Client: The site on this ATP-grasp domain-containing protein from a Chloroflexota bacterium mixes oily side chains with charged ones and stretches of loop. How can a 90-residue minibinder cover the oily parts without burying polar groups unpartnered?

The target sequence: MQAYVAGRPASAAFVADGQRSVVIGLTEQLIGRGELGGRGFAWCGNILPLTSPSGGGNAILTAVEEMVARLTRRFHLRGANGIDLVIGETPEGKAVPYLIEVNPRYTASMELVERAYELNVFSLHLAALDGHLPDFDSRERIAGPYFGKGIVYARRSVTVPQSETASWTAQGRRDVPHPGETIEAGHPVCTVLAEGASRADCWQRLLTGAEAVRHDIGDE

The starting binder: MSEELKEAKKEAKEVEKEMKKEFEKYQKKENVDVDDFKEFYMRYMDKLSPLMQKLMQGFLFDDDDEEVVEFWKKVLKDYKKMADFFKRFQ

Backbone model:
Amino acid sequence: MQAYVAGRPASAAFVADGQRSVVIGLTEQLIGRGELGGRGFAWCGNILPLTSPSGGGNAILTAVEEMVARLTRRFHLRGANGIDLVIGETPEGKAVPYLIEVNPRYTASMELVERAYELNVFSLHLAALDGHLPDFDSRERIAGPYFGKGIVYARRSVTVPQSETASWTAQGRRDVPHPGETIEAGHPVCTVLAEGASRADCWQRLLTGAEAVRHDIGDE
Amino acid sequence: MSEELKEAKKEAKEVEKEMKKEFEKYQKKENVDVDDFKEFYMRYMDKLSPLMQKLMQGFLFDDDDEEVVEFWKKVLKDYKKMADFFKRFQ
């Protein structure tokens, strides 16, 4: 069992060729967000890129790149991989990443990376197995724009309207349930996406999307 | 090695054996649906990766990890074989 580390939950997506690695996304993880109907440790989505309130994104990214490089050499990682992190602080207020888990696979957090950065992670995975890494620089993206993924959880048992799902897909919602489906309290309804110039703007647009979903299913 | 890690290692070897058996079926086909093979590949990664994750986490703080590294190298060779096979149908 991994020890609990206080701080901001995060994840990094990277591709590796057994010797070198390239970080393709560093995300903030949304955990137990009541605004999305999440409770406890429920994963509610993510925001890309991760913001750093105390030291700038470059320092955190550099530390994550070094961590990933060490893992790649130790385990001879190849292809697409992820790591789960917690961003903690020193007493002096410096942001420090702590490794929680290594995920040698495509992860749910990578969906946002693919959409936001218009990447094909499976293609990058295959290329990396062949020793070819992308010409991708995460530093170019640490100041935004921001992209968000929010899983909207039902607060009570609801039934999806019989006539609504085509319009949900047209609005850009993902993981859309079948018309007439009953969704139990605490279960996912669908996924909303957002983009903003700032983290705050992106977050607010995620909440607006979630409120629209709740209105449409009567779970306000 | 703890009993939890021994169980994970055993299960990971069983999953790899099952994957090789299923991959052999694809290798016998004259034509392979690209999307179907991609889904097979991703399902295998989804089944195996949590087990390998547990094994990697179990030795992050342990010096004696050579057996897990060697098994992971075998998994990566299998990934490479499947990737090379996939390219023949691109």
């Amino acid at each position: 069992m991994q020890a609990y580390v206080a701080g901001r939950p995060a994840s990094a997506a990277f591709v590796a060729d057994g010797q070198r690695s390239v970080v393709i996304g560093l995300t903030e993880q949304l955990i137990g967000r009541g605004e999305l109907g999440g409770r406890g440790f429920a994963w509610c989505g993510n925001i890309l890129p991760l913001t750093s309130p105390s030291g700038g994104g470059n320092a955190i990214l550099t530390a994550v790149e070094e961590m990933v490089a060490r893992l790649t050499r130790r385990f001879h990682l190849r292809g697409a991989n992820g790591i789960d992190l917690v961003i903690g602080e020193t007493p002096e207020g410096k942001a420090v990443p702590y490794l929680i888990e290594v995920n040698p696979r495509y992860t749910a957090s990578m969906e946002l990376v693919e959409r936001a950065y218009e990447l094909n992670v499976f293609s990058l995975h295959l290329a990396a197995l062949d020793g070819h890494l992308p010409d991708f620089d995460s530093r170019e993206r640490i100041a935004g724009p921001y992209f968000g993924k929010g899983i909207v959880y039902a607060r009570r048992s609801v039934t999806v309207p019989q006539s609504e799902t085509a319009s949900w897909t047209a609005q850009g919602r993902r993981d859309v349930p079948h018309p007439g489906e009953t969704i139990e309290a605490g279960h996912p309804v669908c996924t909303v996406l957002a983009e903003g110039a700032s983290r705050a703007d992106c977050w607010q647009r995620l909440l607006t999307g979630a409120e629209a979903v709740r209105h449409d299913i009567g779970d306000e | 090695m703890s009993e939890e890690l021994k169980e994970a290692k055993k299960e990971a070897k069983e999953v790899e054996k099952e994957m090789k058996k299923e991959f052999e079926k694809y290798q016998k086909k004259e034509n392979v649906d690209v999307d179907d093979f991609k889904e097979f590949y991703m399902r295998y990664m989804d089944k195996l990766s949590p087990l390998m994750q547990k094994l990697m986490q179990g030795f992050l703080f342990d010096d004696d990890d050579e057996e897990v590294v060697e098994f992971w190298k075998k998994v990566l060779k299998d990934y490479k074989k499947m990737a090379d096979f996939f390219k023949r149908f691109q």

Consultant: It starts by laying its second and third helices across the site. All structures and binding effects here, however believable, are computed rather than measured.

Client: What does the first trial, Leu76Val + Lys80Phe, do?

Consultant: It is predicted to be strongly deleterious. In the third helix, binder Leu76 lay against target Arg78, while Lys80 touched target Leu129 and formed a salt bridge with Asp130. Phenylalanine cannot make that bridge, but the variant has no reliable placement, and neither mutation can be blamed alone.

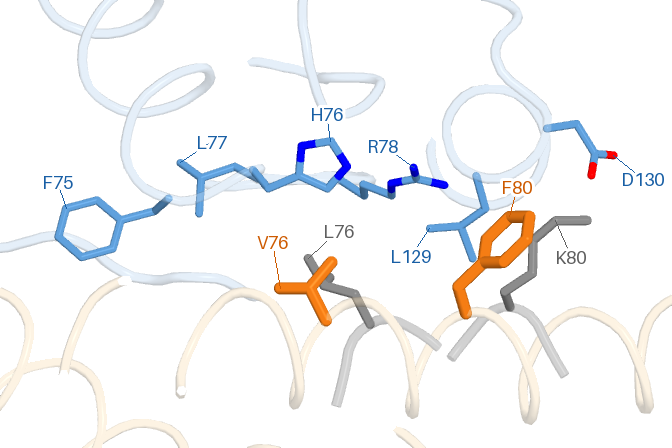
Leu76Val + Lys80Phe near target Arg78, Leu129 and Asp130, with old side chains gray, new ones orange and target residues blue. Throughout, dashed lines are the polar contacts of just the one model drawn; the text goes by what most predictions agree on, which may be fewer bonds.

Client: And Met45Leu, in the second helix?

Consultant: It underperforms in silico. Methionine reached target Arg105 and His125, whereas the leucine variant cannot be docked with confidence. A shorter, branched side chain may fill that space poorly.

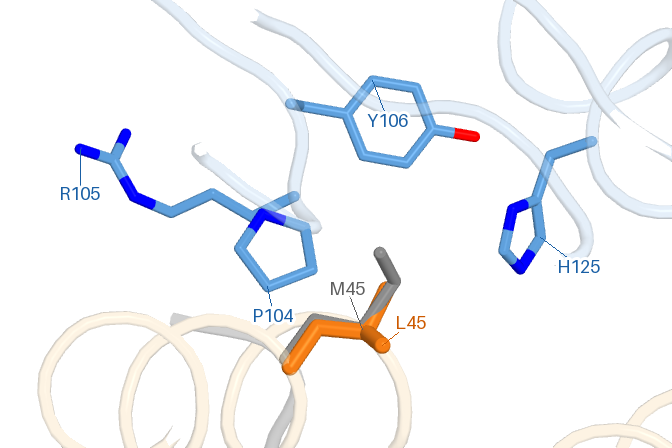
Met45Leu beside target Arg105 and His125.

Client: How does Gln53Lys + Trp72Ser fare?

Consultant: The pair is predicted to be deleterious, so the start remains the running best. Gln53 hydrogen-bonded to target Glu101. Trp72 bonded to the backbone of target Phe75 and rested on that residue, Leu77 and Pro104. Serine gives up that broad surface, a plausible cost, though the mutations come together and the new binding mode is uncertain.

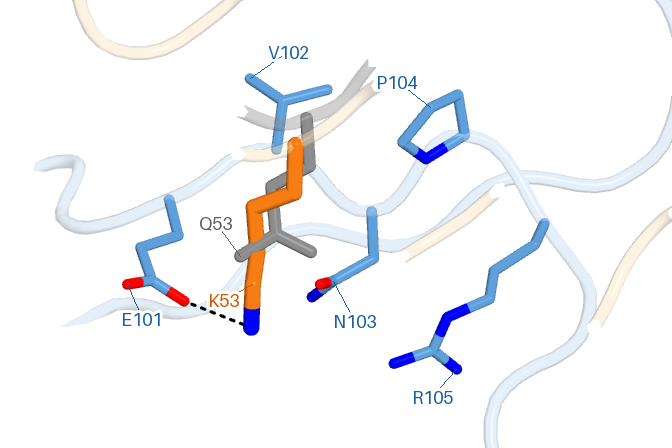
Gln53Lys near target Glu101 and Val102.

Client: What about Pro50Lys?

Consultant: It outperforms the start in silico and is kept. Proline had no lasting target contact, while lysine lies along target Arg105. Both are positive, so any gain probably comes from their hydrocarbon stems meeting, or from ridding the second helix of a proline.

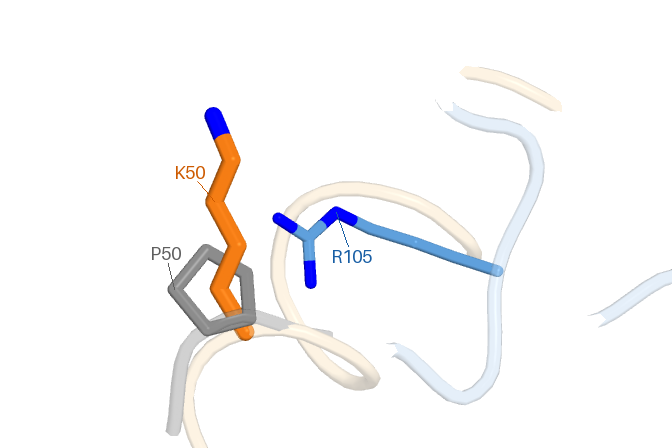
Pro50Lys beside target Arg105.

Client: Next comes Gln53Ile + Lys87Asn.

Consultant: This underperforms the running best by a wide margin in silico. Isoleucine cannot hydrogen-bond to target Glu101, and uncharged asparagine cannot reproduce the salt bridge from Lys87 to target Asp130. Either loss could matter, and no dependable structure emerges to separate them.

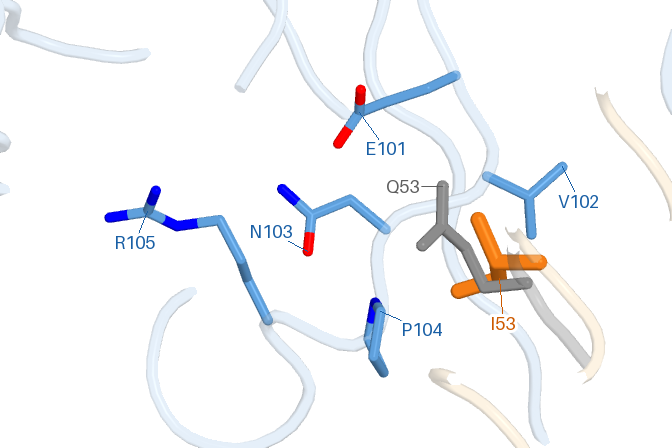
Gln53Ile near target Glu101 and Val102.

Client: What happens with Leu76Gln?

Consultant: It is predicted to be beneficial and joins Lys50 in the running best. Like leucine, glutamine leans on target Arg78, but it adds hydrogen bonds to the backbone of target His76 and Arg78. Loops often leave backbone groups free, and an amide seems to satisfy these as neither leucine nor valine could.

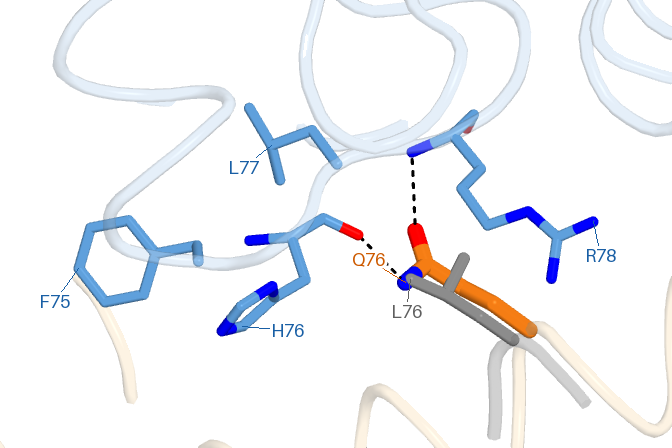
Leu76Gln against target His76 and Arg78.

Client: And Gln57Met?

Consultant: That is predicted to be neutral, and glutamine stays. Methionine keeps the contact with target Glu101 but drops the hydrogen bond to the backbone of Ile100. Apparently that bond adds little, or nonpolar contact makes up for it.

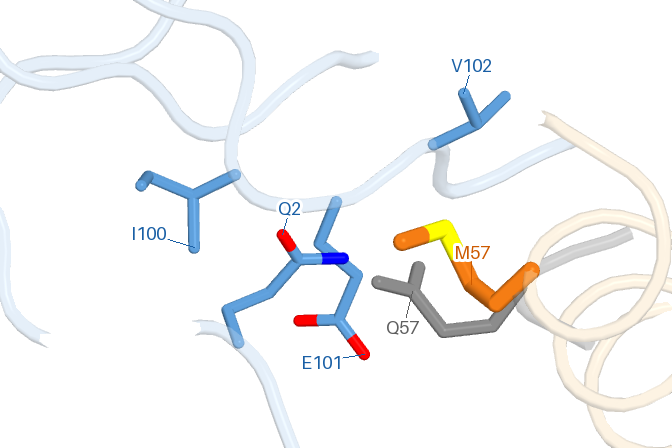
Gln57Met beside target Ile100 and Glu101.

Client: What of Met42Leu + Ser49Asp + Met56His + Lys80Arg?

Consultant: The set is predicted to be severely deleterious. Met42 touched target Tyr106 and Phe122, Ser49 met Pro104 and Arg105, Met56 lay on Phe75 and Pro104, and Lys80 paired with Asp130. Polar histidine may suit its oily neighbours badly, and aspartate may be awkward in a close fit. With no trustworthy model of the complex, both are guesses.

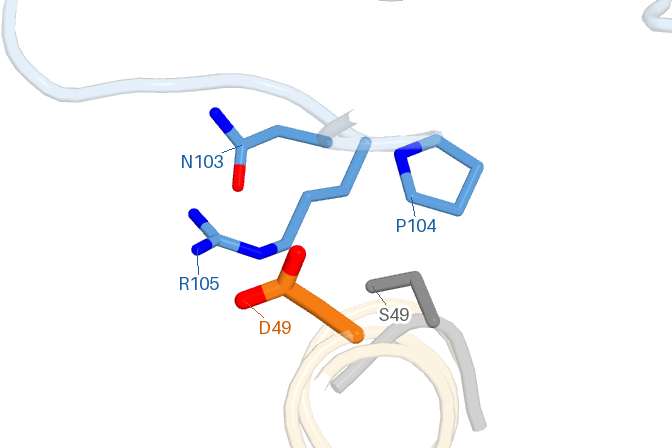
Ser49Asp near target Pro104 and Arg105, with the variant laid onto the earlier design's pose.

Client: How about reversing a charge with Lys80Glu?

Consultant: In silico, it underperforms. The side chain leaves target Leu129 and Asp130 for a salt bridge with Arg78, and binder Val69 gains contact with target Phe75. Salt bridges appear not to be interchangeable: lysine offered nonpolar contact too, and glutamate brings a like charge near Asp130.

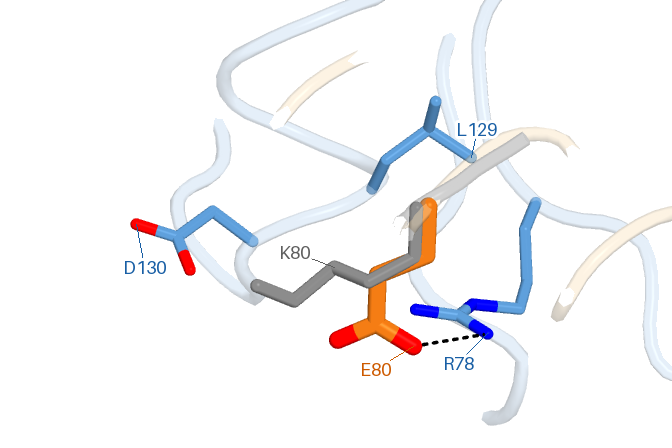
Lys80Glu among target Arg78, Leu129 and Asp130.

Client: What does Tyr41Phe + Asp64Asn give?

Consultant: A result predicted to be deleterious. Without its hydroxyl, the ring at binder position 41 loses target His125, hydrogen bond included, and sits on Phe122 and Leu126. In the binder's loop, Asn64 gives up the salt bridge to target Arg74. Binder Met56 and Tyr79 gain contacts, but Met42 and Met45 leave target Tyr106. Either lost polar link could be responsible.

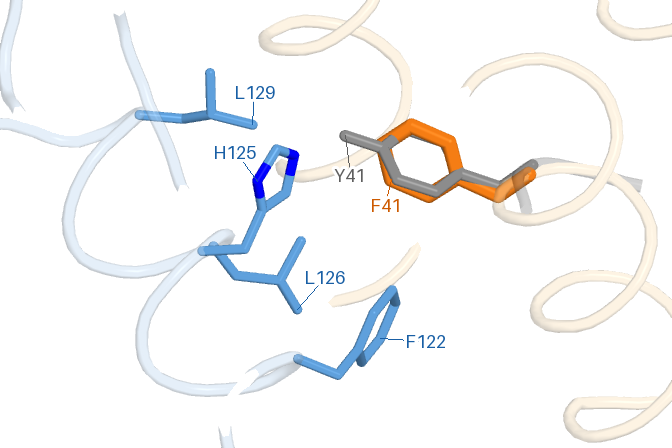
Tyr41Phe near target Phe122, His125 and Leu126.

Client: And Met45Trp + Phe59Asn?

Consultant: Together they outperform the running best in silico, and both carry forward. Methionine touched target Tyr106 and His125 in that design. Tryptophan also reaches target Ala80, Arg105 and Phe122, and hydrogen-bonds to the backbone of Pro104. Asn59 preserves phenylalanine's backbone bond to target Arg74. Binder Asp46 gains a salt bridge to Arg105, while Asp64 loses its own to Arg74. A roomy pocket would explain both this and leucine's poor showing, though tryptophan is never tried alone.

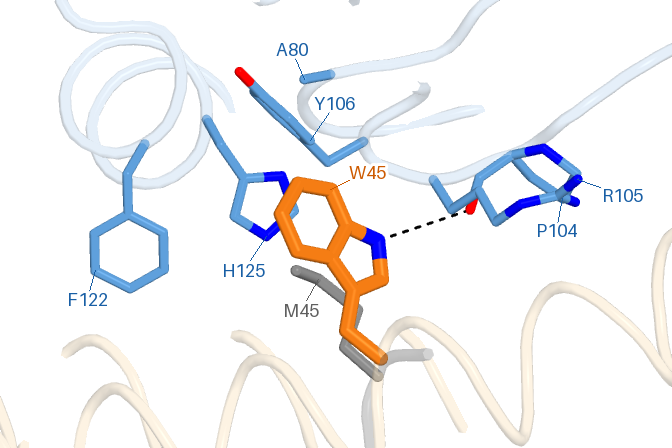
Met45Trp among target Ala80, Pro104, Arg105, Tyr106, Phe122 and His125.

Client: Then what about Met42Trp?

Consultant: It is predicted to be deleterious. The ring keeps methionine's contacts with target Tyr106 and Phe122 and adds His125, while binder Tyr41 gains target Leu126. However, Trp45, a helical turn away, loses target Ala80 and Tyr106. The tryptophans probably compete for space.

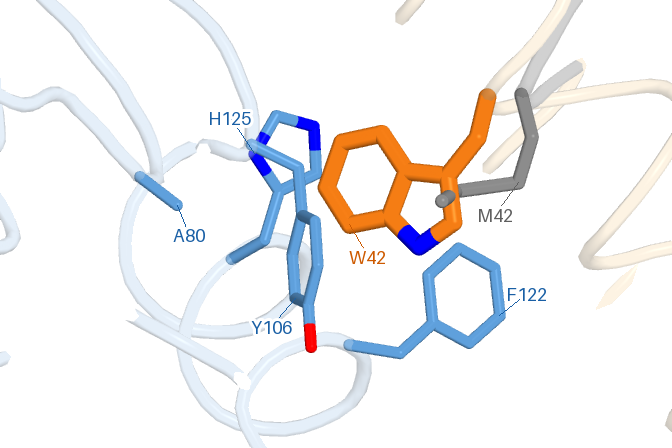
Met42Trp near target Tyr106, Phe122 and His125.

Client: Does Phe61Asn in the loop matter?

Consultant: It is predicted to be neutral and is not adopted. Either side chain only grazes target Arg74, so this position seems to contribute little.

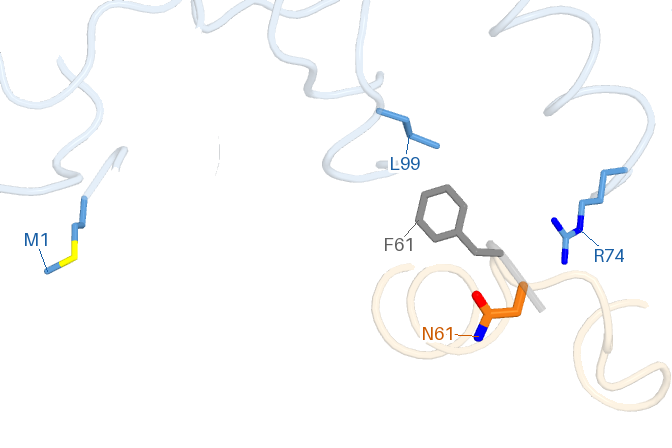
Phe61Asn near target Arg74.

Client: And Phe86Leu?

Consultant: It performs about level in silico, leaving the running best unchanged. Leucine holds target Phe122 but loses Leu126. Binder Asp64 regains its bridge to target Arg74, while Met42 loses Tyr106, Trp45 its bond to Pro104, and Asp46 its bridge to Arg105. An aromatic ring appears optional here.

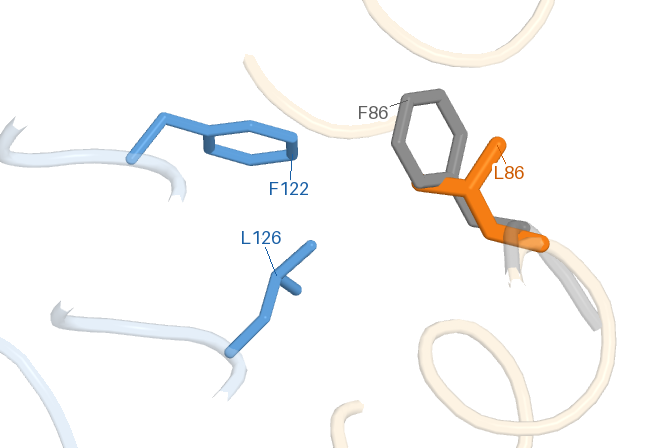
Phe86Leu beside target Phe122 and Leu126.

Client: How does Asp46Glu + Ser49Gly + Phe61Tyr + Phe86Met turn out?

Consultant: It is predicted to be beneficial, and all are kept. Met86 covers target Phe122 and Leu126 as phenylalanine did. Glu46 trades the Arg105 salt bridge for a faint touch, Gly49 only skims target Pro104 and Arg105, and Tyr61 brushes Leu99 instead of Arg74. The hydrogen bonds from Ser49 and Trp45 to the Pro104 backbone both disappear. These contacts do not explain the gain, and no single mutation can be credited.

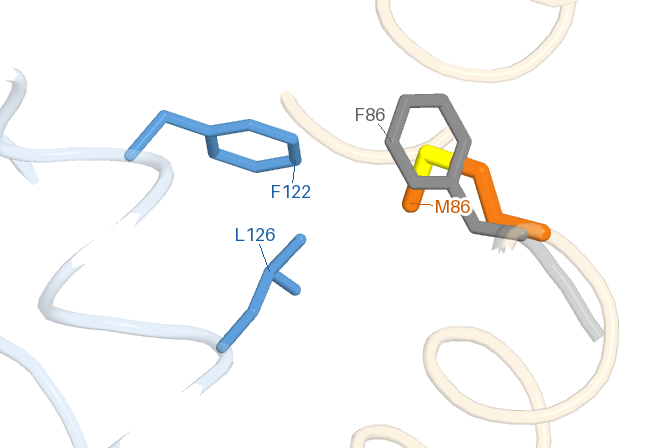
Phe86Met beside target Phe122 and Leu126.

Client: What about Lys73Met + Tyr79His + Ala83Thr + Lys87Pro?

Consultant: That combination underperforms in silico. Met73 keeps contact with target His76, and Thr83 sits more firmly on Leu126 and Leu129 than alanine did. But His79 leaves Leu129, and Pro87 forfeits the Asp130 salt bridge and may distort the helix. Binder Trp45 regains its Pro104 bond yet loses target Phe122, and Gln76 loses target Leu77. The losses presumably outweigh the gains, though their shares are unknown.

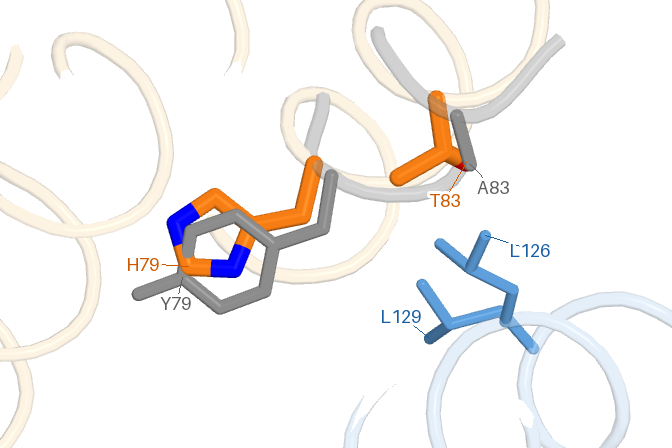
Tyr79His + Ala83Thr near target Leu126 and Leu129.

Client: Which design is best overall?

Consultant: The one carrying Met45Trp + Asp46Glu + Ser49Gly + Pro50Lys + Phe59Asn + Phe61Tyr + Leu76Gln + Phe86Met. It far outperforms the start in silico, with a confidently modelled interface.

Its sequence: MSEELKEAKKEAKEVEKEMKKEFEKYQKKENVDVDDFKEFYMRYWEKLGKLMQKLMQGNLYDDDDEEVVEFWKKVQKDYKKMADFMKRFQ

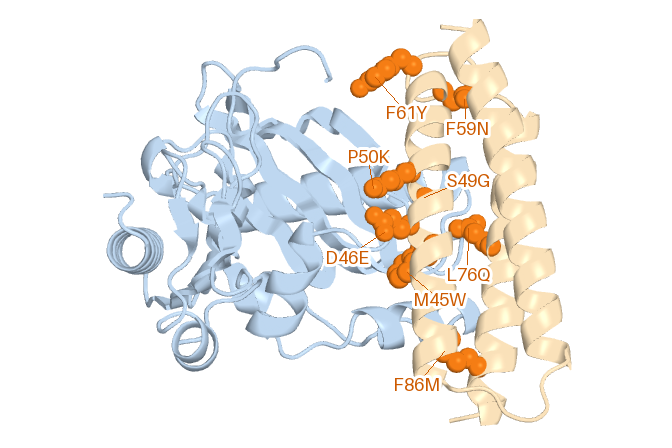
The final complex, with the target pale blue, the binder pale orange and side chains that differ from the start as orange spheres.

Client: So what does this target want from a binder?

Consultant: The predictions favor nonpolar cover with well-placed polar partners. Around target Tyr106, Phe122 and His125, that means a large aromatic at binder position 45, a slimmer methionine at 42, hydrogen-bonding Tyr41 and a hydrophobic residue at 86. Binder Met56, Leu60 and Trp72 cover the patch around target Phe75 and Pro104, and Tyr79 covers Leu129.

The clearest polar preferences, each from a lone mutation, are binder Gln76 for the target's loop backbone, Lys50 beside Arg105, and Lys80 facing Asp130. Binder Gln53, Asp64 and Lys87 also look worth keeping for target Glu101, Arg74 and Asp130 respectively, though they change only alongside other mutations. Binder positions 57 and 61 seem tolerant. The predictions argue against leucine at 45, a second tryptophan at 42, glutamate at 80, and stripping away several polar partners at once.